The target is a hemerythrin-like domain-containing protein from unclassified Elusimicrobiota.

Target sequence: MKPAIKDLMDDHQVILKMLRALNGMCLRLGEGKDVAAADLDAALDFIKTFADFCHHGKEEDILFPAMAEVGFPREGGPVAVMLMEHEQGRADVRSLSAALERARSGDSAALKDVSRSVMGYASLLSAHIGKEDNILYPMAMDAIPEARWKVLKNEFDLVESERMGPKRRAGYAALVDRLLLAYPAPELARPSGGMCH

Starting nanobody, numbered sequentially along the chain: QVQLVESGGGSVQPGESLRLSCQASGRDFFPPSMAWYRQAPGKQRELVARIGIGGKTEYGDSAWGRFTISRDNTRNTVYLQMTSLNVEDTAVYYCNGKIVDLNGDMREYDYWGRGTQVTVSS

Predicted structure:
């Protein structure tokens, strides 16, 4: 396994834990129980920063362009599908943000929209991660020349240092563990070749 | 949905050359690996050549040094340039593609063309 790909798959493990915590929050809301607004805000910050700004940044700015260089098409191929799903995820995050703001303003119907947006996002990202881990990343490792991978790893490290850093990353890992403890959810059946949710 | 269509087969004399092509057609698919196989009468199907999206190639023993596989990723077409043909090269040549279905979970499936006959005889 290439070190750059291991970095991305390690990010996926943290993201999958957050998705599980989000499902736990939705279960609690569906039971009519409280979910702390600060915890939903922290989860949203994780999604925007850890999952999107840093992790998808490595993919969109570095990995996907490197795949295009070796012949993956820019349109109509698997990279285009992943980019479309990244944009759909961003749309789900915007819907979640709007629903949380409405709930904060006293619109009790907004909680259904929070749950819908969380479930949509978690379902999208879980399937998306499975495609990347099991199909896209193996294709990239097969197509991109060995010599290129050292450069890609160095470029990932720059994104990591600029957009995350070790203190912030550790904080997000602790947040995910805390949220899983506070909002437990049943473990979903693991897809073939995928990770536990 | 996905169709692999071979062309370029025919009858030639020993020592001559032939170029096969295979076009993958359909929607919502991506072929990370394309290959040529062949089957002579009474023999098992064998790999002739395989090519990946990045251009990495693998050749079967029968093709080594004489055949060249290439691909055009924009047209989803793979070619087999065969040179120095001999009677032992007489076979049906099949296009094979490992196809990723871009809908759903992007699973990989094997697809096969109908084959094209290559006959080498005096």
């Amino acid at each position: 396994m290439k070190p750059a790909i291991k970095d991305l798959m390690d990010d996926h493990q943290v993201i999958l834990k957050m998705l599980r915590a989000l499902n736990g929050m939705c279960l609690r809301l569906g039971e009519g129980k409280d979910v702390a607004a600060a915890d939903l805000d922290a989860a949203l910050d994780f999604i925007k920063t850890f999952a999107d700004f840093c992790h998808h940044g490595k993919e969109e700015d570095i990995l996907f362009p490197a795949m295009a260089e070796v012949g993956f098409p820019r349109e109509g191929g698997p990279v285009a599908v992943m980019l479309m799903e990244h944009e759909q995820g961003r749309a789900d995050v915007r819907s979640l943000s709007a629903a949380l703001e409405r709930a904060r303003s006293g619109d009790s119907a907004a909680l259904k929209d929070v749950s819908r947006s969380v479930m949509g996002y978690a379902s999208l990202l879980s399937a998306h991660i499975g495609k990347e881990d099991n199909i896209l990343y193996p294709m990239a490792m097969d197509a991109i020349p060995e010599a290129r991978w050292k450069v890609l790893k160095n470029e990932f490290d720059l994104v990591e240092s600029e957009r995350m850093g070790p203190k912030r990353r550790a904080g997000y890992a602790a947040l995910v563990d805390r949220l899983l403890l506070a909002y437990p959810a049943p473990e979903l059946a693991r897809p073939s070749g995928g990770m536990c949710h | 949905q996905v169709q692999l269509v071979e062309s370029g087969g025919g009858s030639v004399q020993p020592g001559e050359s032939l170029r096969l092509s295979c076009q993958a057609s359909g929607r919502d698919f991506f072929p990370p690996s394309m290959a040529w196989y062949r089957q002579a009468p009474g023999k098992q199907r064998e790999l002739v050549a395989r090519i990946g999206i990045g251009g990495k190639t693998e050749y079967g023993d029968s093709a080594w040094g004489r055949f060249t596989i290439s691909r055009d990723n924009t047209r989803n077409t793979v070619y087999l340039q065969m040179t120095s043909l001999n009677v032992e090269d007489t076979a049906v040549y099949y296009c094979n593609g490992k196809i990723v279905d871009l809908n759903g979970d992007m699973r990989e499936y094997d697809y096969w063309g109908r084959g094209t006959q290559v006959t080498v005889s005096s």

Every structure and effect described here is computed, not measured.

Q: Is any binding benefit predicted from Leu102→Asn with Met106→Tyr, both in the binder's CDR3?

A: None. The pair is a large predicted liability, and the starting design remains the reference. Leu102 lies against target Gly77, Pro78 and Val81, while Met106 reaches target Pro78, Val81, Met82, Lys131 and Ile135. The mutant cannot be placed reliably. A polar amide or a rigid ring may suit this mostly nonpolar surface poorly, but their effects cannot be separated.

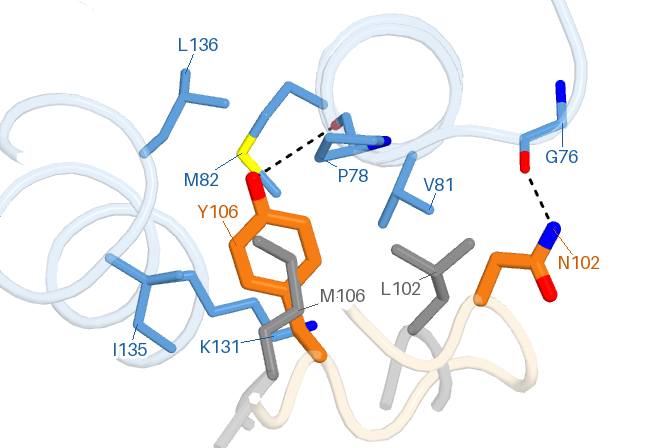
Binder Leu102→Asn and Met106→Tyr near target Pro78, Val81, Met82 and Ile135, with old side chains gray, new ones orange and target residues blue. Dashes in these pictures mark polar contacts in a single prediction; the text counts only contacts that most of the models share.

Q: Is the predicted effect of Leu102→Gln alone positive, negative, or null?

A: Strongly negative, so the reference stands. Leucine's contacts with target Gly77, Pro78 and Val81 give way to an uncertain binding mode. Glutamine's amide probably gives up water here without finding good partners in return.

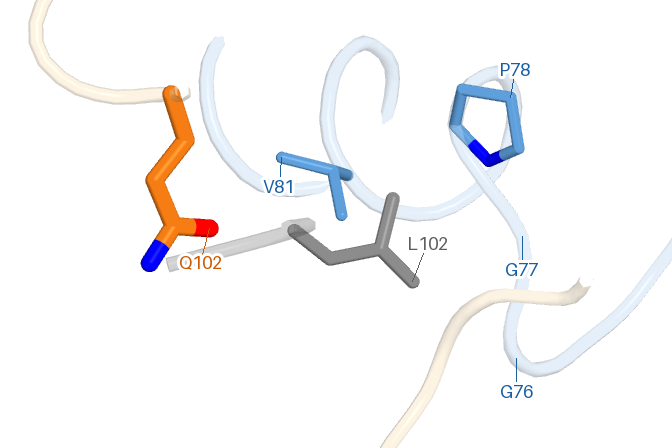
Binder Leu102→Gln, overlaid on the reference pose, beside target Gly76, Gly77, Pro78 and Val81.

Q: Does the mutant with Phe30→Trp in CDR1 and Leu102→Ile gain or lose affinity for the target?

A: It is predicted to lose affinity and is set aside. Binder Phe30 sits against target Phe72, Pro73, Pro78 and Met139, sharing Pro78 with binder Leu102. No dependable arrangement emerges for the mutant. Both replacements are hydrophobic, so the larger ring, isoleucine's branching near the backbone, or both may be the wrong shape.

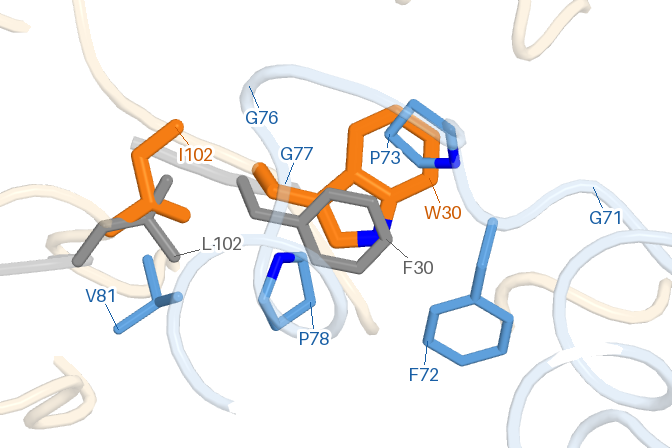
Binder Phe30→Trp and Leu102→Ile with target Phe72, Pro73, Pro78 and Val81.

Q: Is there any binding benefit from Ile53→Val in CDR2 together with Leu102→Tyr?

A: Yes, a large predicted benefit, and this mutant becomes the reference. Val53 keeps isoleucine's contact with target Phe72 and adds Gly71. Tyr102 covers target Gly77, Pro78 and Val81 as leucine did, and also touches Gly76 and hydrogen bonds to its backbone. Glycines leave the backbone exposed, which plausibly suits a flat ring with a hydroxyl. Binder framework residue Asn73 loses its hydrogen bond to the backbone of target Gly71. Neither mutation can take sole credit.

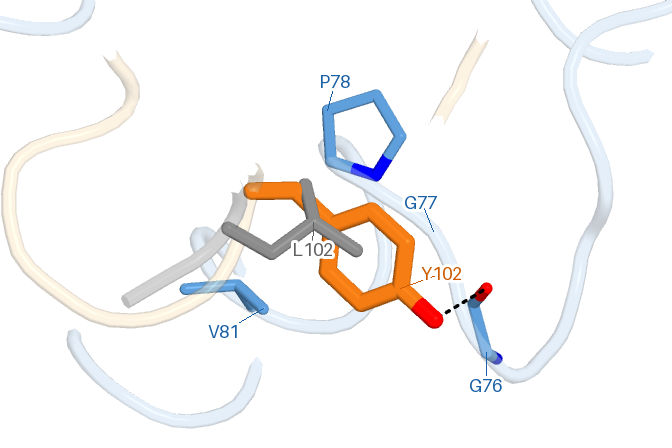
Binder Leu102→Tyr beside target Gly76, Gly77, Pro78 and Val81.

Q: Is the effect of Pro32→His in CDR1 positive, negative, or null for affinity?

A: Positive in the prediction, making this the new reference. Like proline, His32 rests on target Met139, but it also hydrogen bonds to target Asp142, which proline's side chain cannot do. That bond may explain the gain, though other contacts shift too. Binder Val53 reaches target Ala143, and binder Asp105 forms a salt bridge with target Lys131. Binder Tyr102 leaves target Pro78 and moves its hydrogen bond from Gly76 to Gly77.

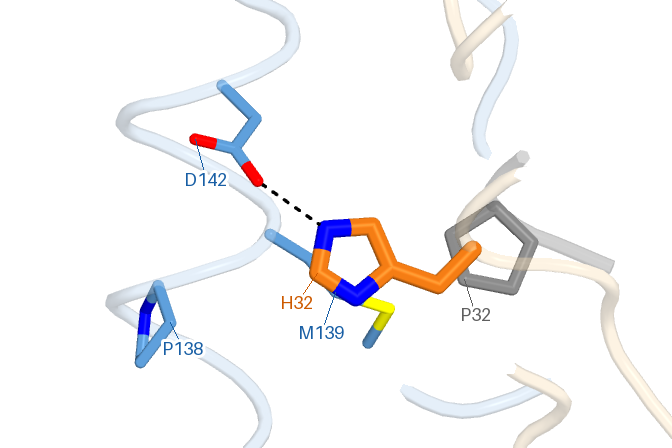
Binder Pro32→His with target Pro138, Met139 and Asp142.

Q: Does the His32→Val, Met106→Leu mutant gain or lose affinity?

A: It loses predicted affinity, and both mutations are dropped. Val32 still touches target Met139 but cannot hydrogen bond to Asp142. Leu106 keeps target Pro78, Lys131 and Ile135 but no longer reaches Met82. Binder Phe30 also loses target Met139, binder Val100 loses target Ile135, and binder Tyr102 loses its backbone partner. Either mutation could be behind this loosening.

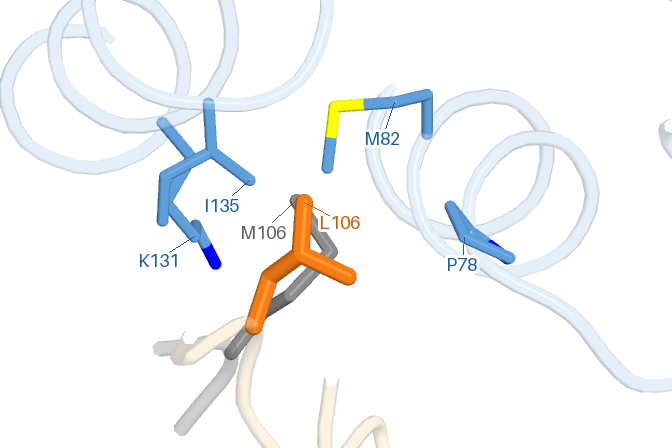
Binder Met106→Leu among target Pro78, Met82, Lys131 and Ile135.

Q: Does any binding benefit come from Phe30→Trp by itself?

A: No, it is a large predicted liability, so Phe30 stays. Tryptophan retains target Phe72, Pro73 and Pro78, but trades Met139 for Gly71. The larger ring seems unable to span the target's loop and helix as phenylalanine does. It may also have contributed to the earlier loss alongside Leu102→Ile.

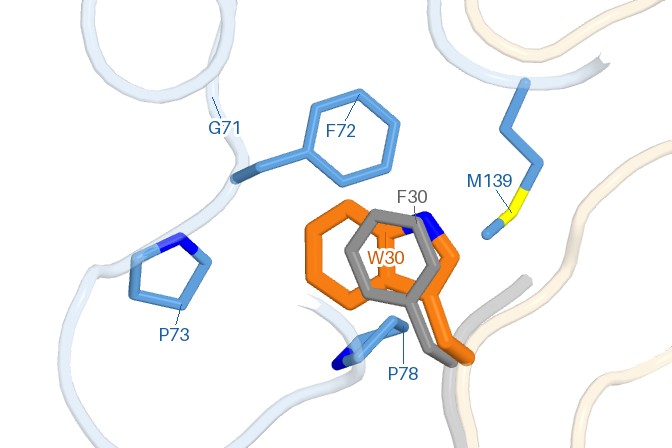
Binder Phe30→Trp with target Gly71, Phe72, Pro73, Pro78 and Met139.

Q: Is the effect on affinity of reverting Tyr102→Leu positive, negative, or null?

A: About null, as predicted, and the reference keeps tyrosine. Leucine gives up the hydrogen bond to target Gly77 but touches Gly77 and Val81 and regains Pro78. At target Lys131, a backbone hydrogen bond from binder Gly104 replaces the salt bridge from binder Asp105. Nonpolar coverage apparently matters more here than tyrosine's hydroxyl, which cautions against crediting the earlier gain to tyrosine alone.

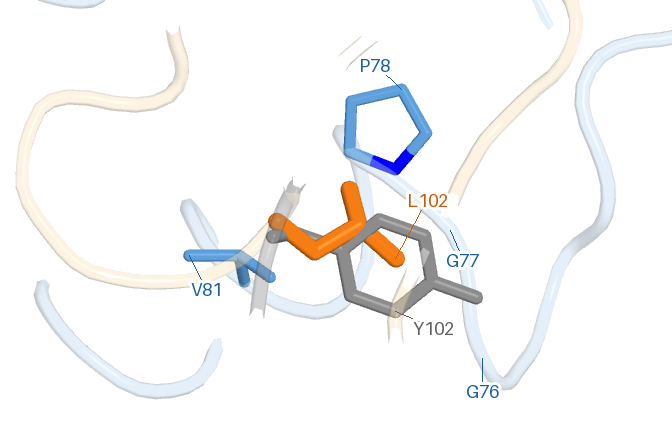
Binder Tyr102→Leu beside target Gly76, Gly77, Pro78 and Val81.

Q: Does the mutant combining Gly54→Ile in CDR2 with Tyr102→Ser gain or lose affinity?

A: It is predicted to lose a great deal, leaving the reference unchanged. Binder Gly54 only grazes target Val70, while Tyr102 covers target Gly77 and Val81. The mutant has no trustworthy docked structure. Serine keeps a hydroxyl but removes the ring, and isoleucine adds bulk where there was no side chain. Either could be responsible.

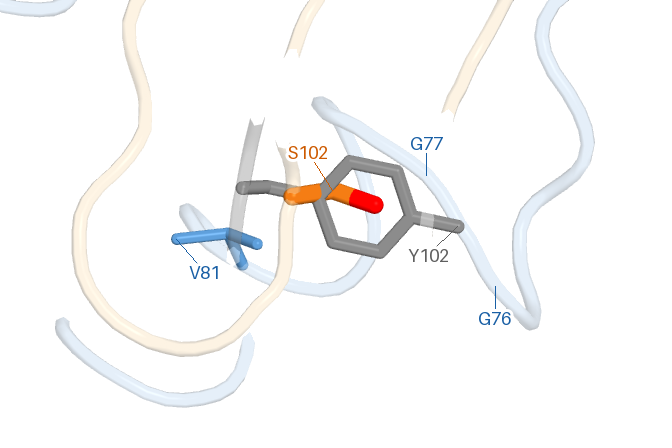
Binder Tyr102→Ser near target Gly76, Gly77 and Val81.

Q: Is there any binding benefit from Gly54→Ser with Asn103→Gly in CDR3?

A: Yes, a predicted benefit, and both enter the reference. Where glycine brushed target Val70, Ser54 settles against target Ala143, taking over that contact from binder Val53. Binder position 103 has no lasting contact before or after, though glycine might let the loop adjust. Neighbouring Tyr102 regains target Pro78 and returns its hydrogen bond to Gly76, while the salt bridge from binder Asp105 disappears. The gain belongs to the pair.

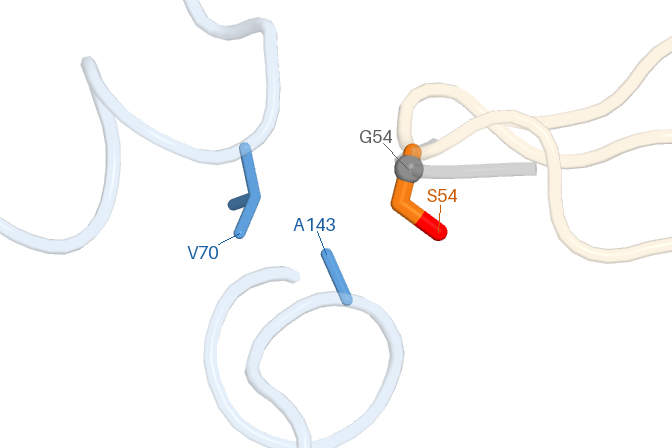
Binder Gly54→Ser with target Val70 and Ala143.

Q: Is the joint effect of Tyr102→Arg and Arg107→Leu in CDR3 positive, negative, or null?

A: The predicted effect on affinity is strongly negative, and neither is kept. Tyr102 covers target Gly76, Gly77, Pro78 and Val81, whereas binder Arg107 only skims target Ile135. The mutant's placement is unresolved. A charge on the uncharged patch under position 102 is the likelier problem, though this pair cannot establish that.

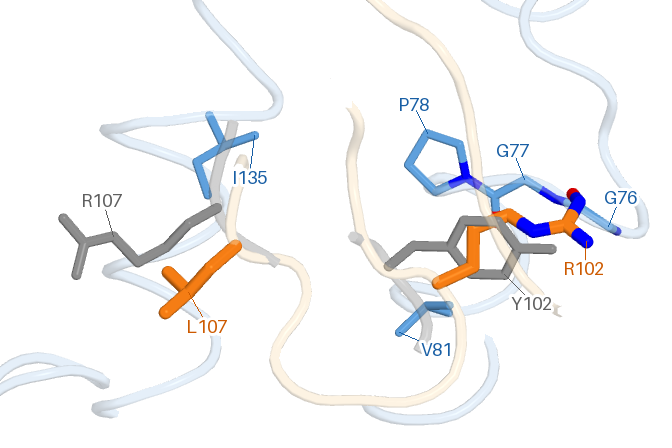
Binder Tyr102→Arg and Arg107→Leu with target Gly76, Gly77, Pro78, Val81 and Ile135.

Q: Does the Arg107→Ile mutant gain or lose affinity?

A: Neither; predicted affinity is about unchanged, and the reference retains arginine. Isoleucine makes the same glancing contact with target Ile135. This position seems peripheral, and its tolerance of a hydrophobic residue points further toward Arg102 as the previous mutant's problem.

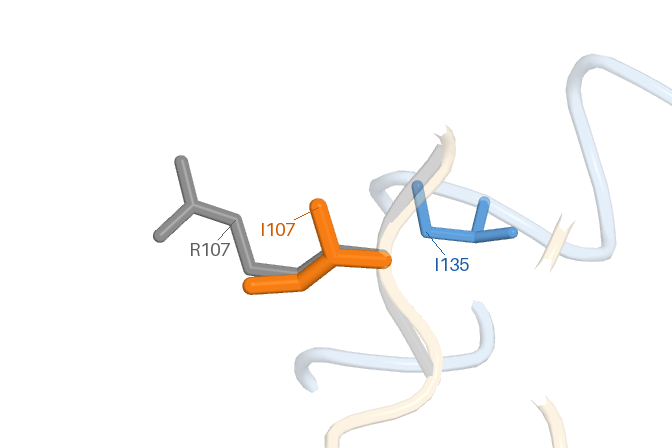
Binder Arg107→Ile beside target Ile135.

Q: Is any binding benefit expected from Lys56→Glu in CDR2 with Val100→Trp in CDR3?

A: None. They are a large predicted liability and are discarded. Binder Lys56 has no persistent contact, while Val100 fits against target Ile135 and Met139. The mutant yields no convincing complex. Tryptophan may overfill valine's place on the target helix, although the charge reversal at 56 cannot be excluded.

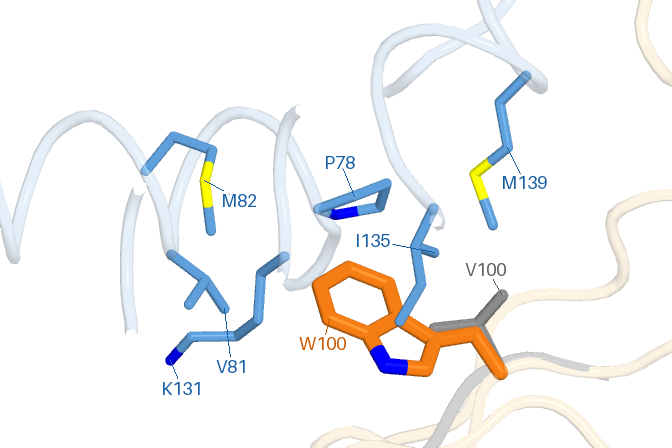
Binder Val100→Trp near target Pro78, Val81, Met82, Lys131, Ile135 and Met139.

Q: Is the effect of Ser54→Phe on affinity positive, negative, or null?

A: Strongly negative in the prediction, so Ser54 stays. Phenylalanine keeps target Ala143 and adds Val70, Gly71 and Phe72, but binder Val53 loses both Gly71 and Phe72. The ring appears to displace its neighbour, so touching more of the target need not improve the fit. A preference for small residues here would also agree with the Gly54→Ile mutant.

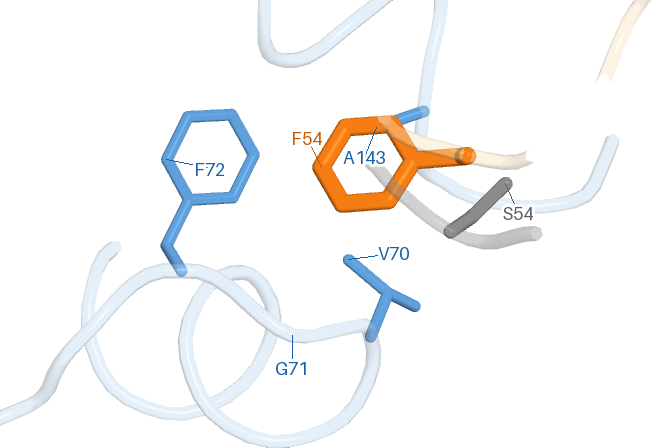
Binder Ser54→Phe with target Val70, Gly71, Phe72 and Ala143.

Q: Does the Tyr102→Leu, Met106→Leu mutant gain or lose affinity?

A: It loses predicted affinity, and the reference holds. Leu102 keeps target Gly77, Pro78 and Val81 but gives up Gly76 and the hydrogen bond. Leu106 keeps methionine's contacts with target Pro78, Val81 and Lys131 and adds Ile135. Farther away, binder Phe30 trades target Met139 for Gly77, binder His32 gains target Phe72 but loses its bond to Asp142, and binder Ser54 moves from target Ala143 to Val70. Since Tyr102→Leu was neutral in an earlier reference, Leu106 is the likelier cause, although its own contacts do not explain the loss.

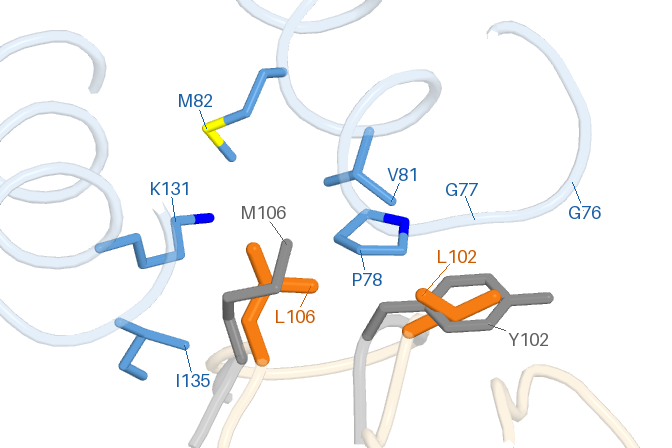
Binder Tyr102→Leu and Met106→Leu with target Gly76, Gly77, Pro78, Val81, Lys131 and Ile135.

The best design overall carries Pro32→His, Ile53→Val, Gly54→Ser, Leu102→Tyr and Asn103→Gly. It is predicted to bind far better than the starting nanobody, with a confidently modelled interface.

Final sequence: QVQLVESGGGSVQPGESLRLSCQASGRDFFPHSMAWYRQAPGKQRELVARIGVSGKTEYGDSAWGRFTISRDNTRNTVYLQMTSLNVEDTAVYYCNGKIVDYGGDMREYDYWGRGTQVTVSS

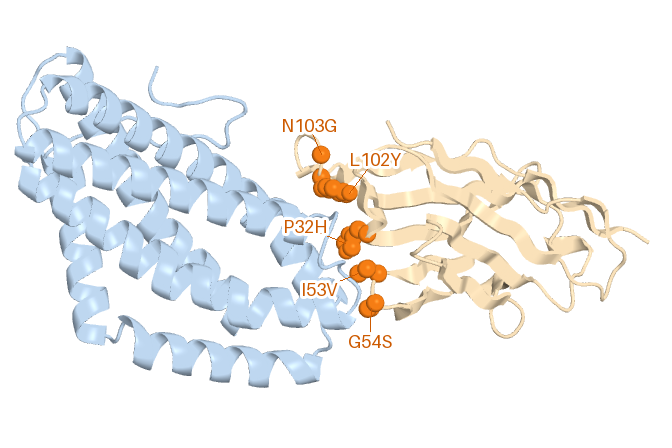
The final complex, with the target pale blue, the binder pale orange and side chains that differ from the start as orange spheres.

The predictions favor a binder that covers the target's Gly71 to Gly77 loop and the neighbouring helical surfaces with well-sized, mostly nonpolar side chains. In CDR1, that means phenylalanine at 30, linking target Phe72, Pro73 and Pro78 to Met139, and histidine at 32, resting on Met139 and hydrogen bonding to Asp142. In CDR2, they favor valine at 53 against target Gly71 and Phe72, and a small residue such as serine at 54 against Ala143. In CDR3, they favor valine at 100 on target Ile135 and Met139, tyrosine or leucine at 102 over Gly77, Pro78 and Val81, and flexible methionine at 106 along Pro78, Val81 and Lys131. Glycine at 103 helps or is at least tolerated, and position 107 accepts arginine or isoleucine.

The clearest things to avoid, by these predictions, are tryptophan at 30, phenylalanine at 54 and glutamine at 102. Asparagine, serine or arginine at 102, isoleucine at 54, tryptophan at 100 and leucine or tyrosine at 106 also look unfavorable, though each appears only alongside another mutation.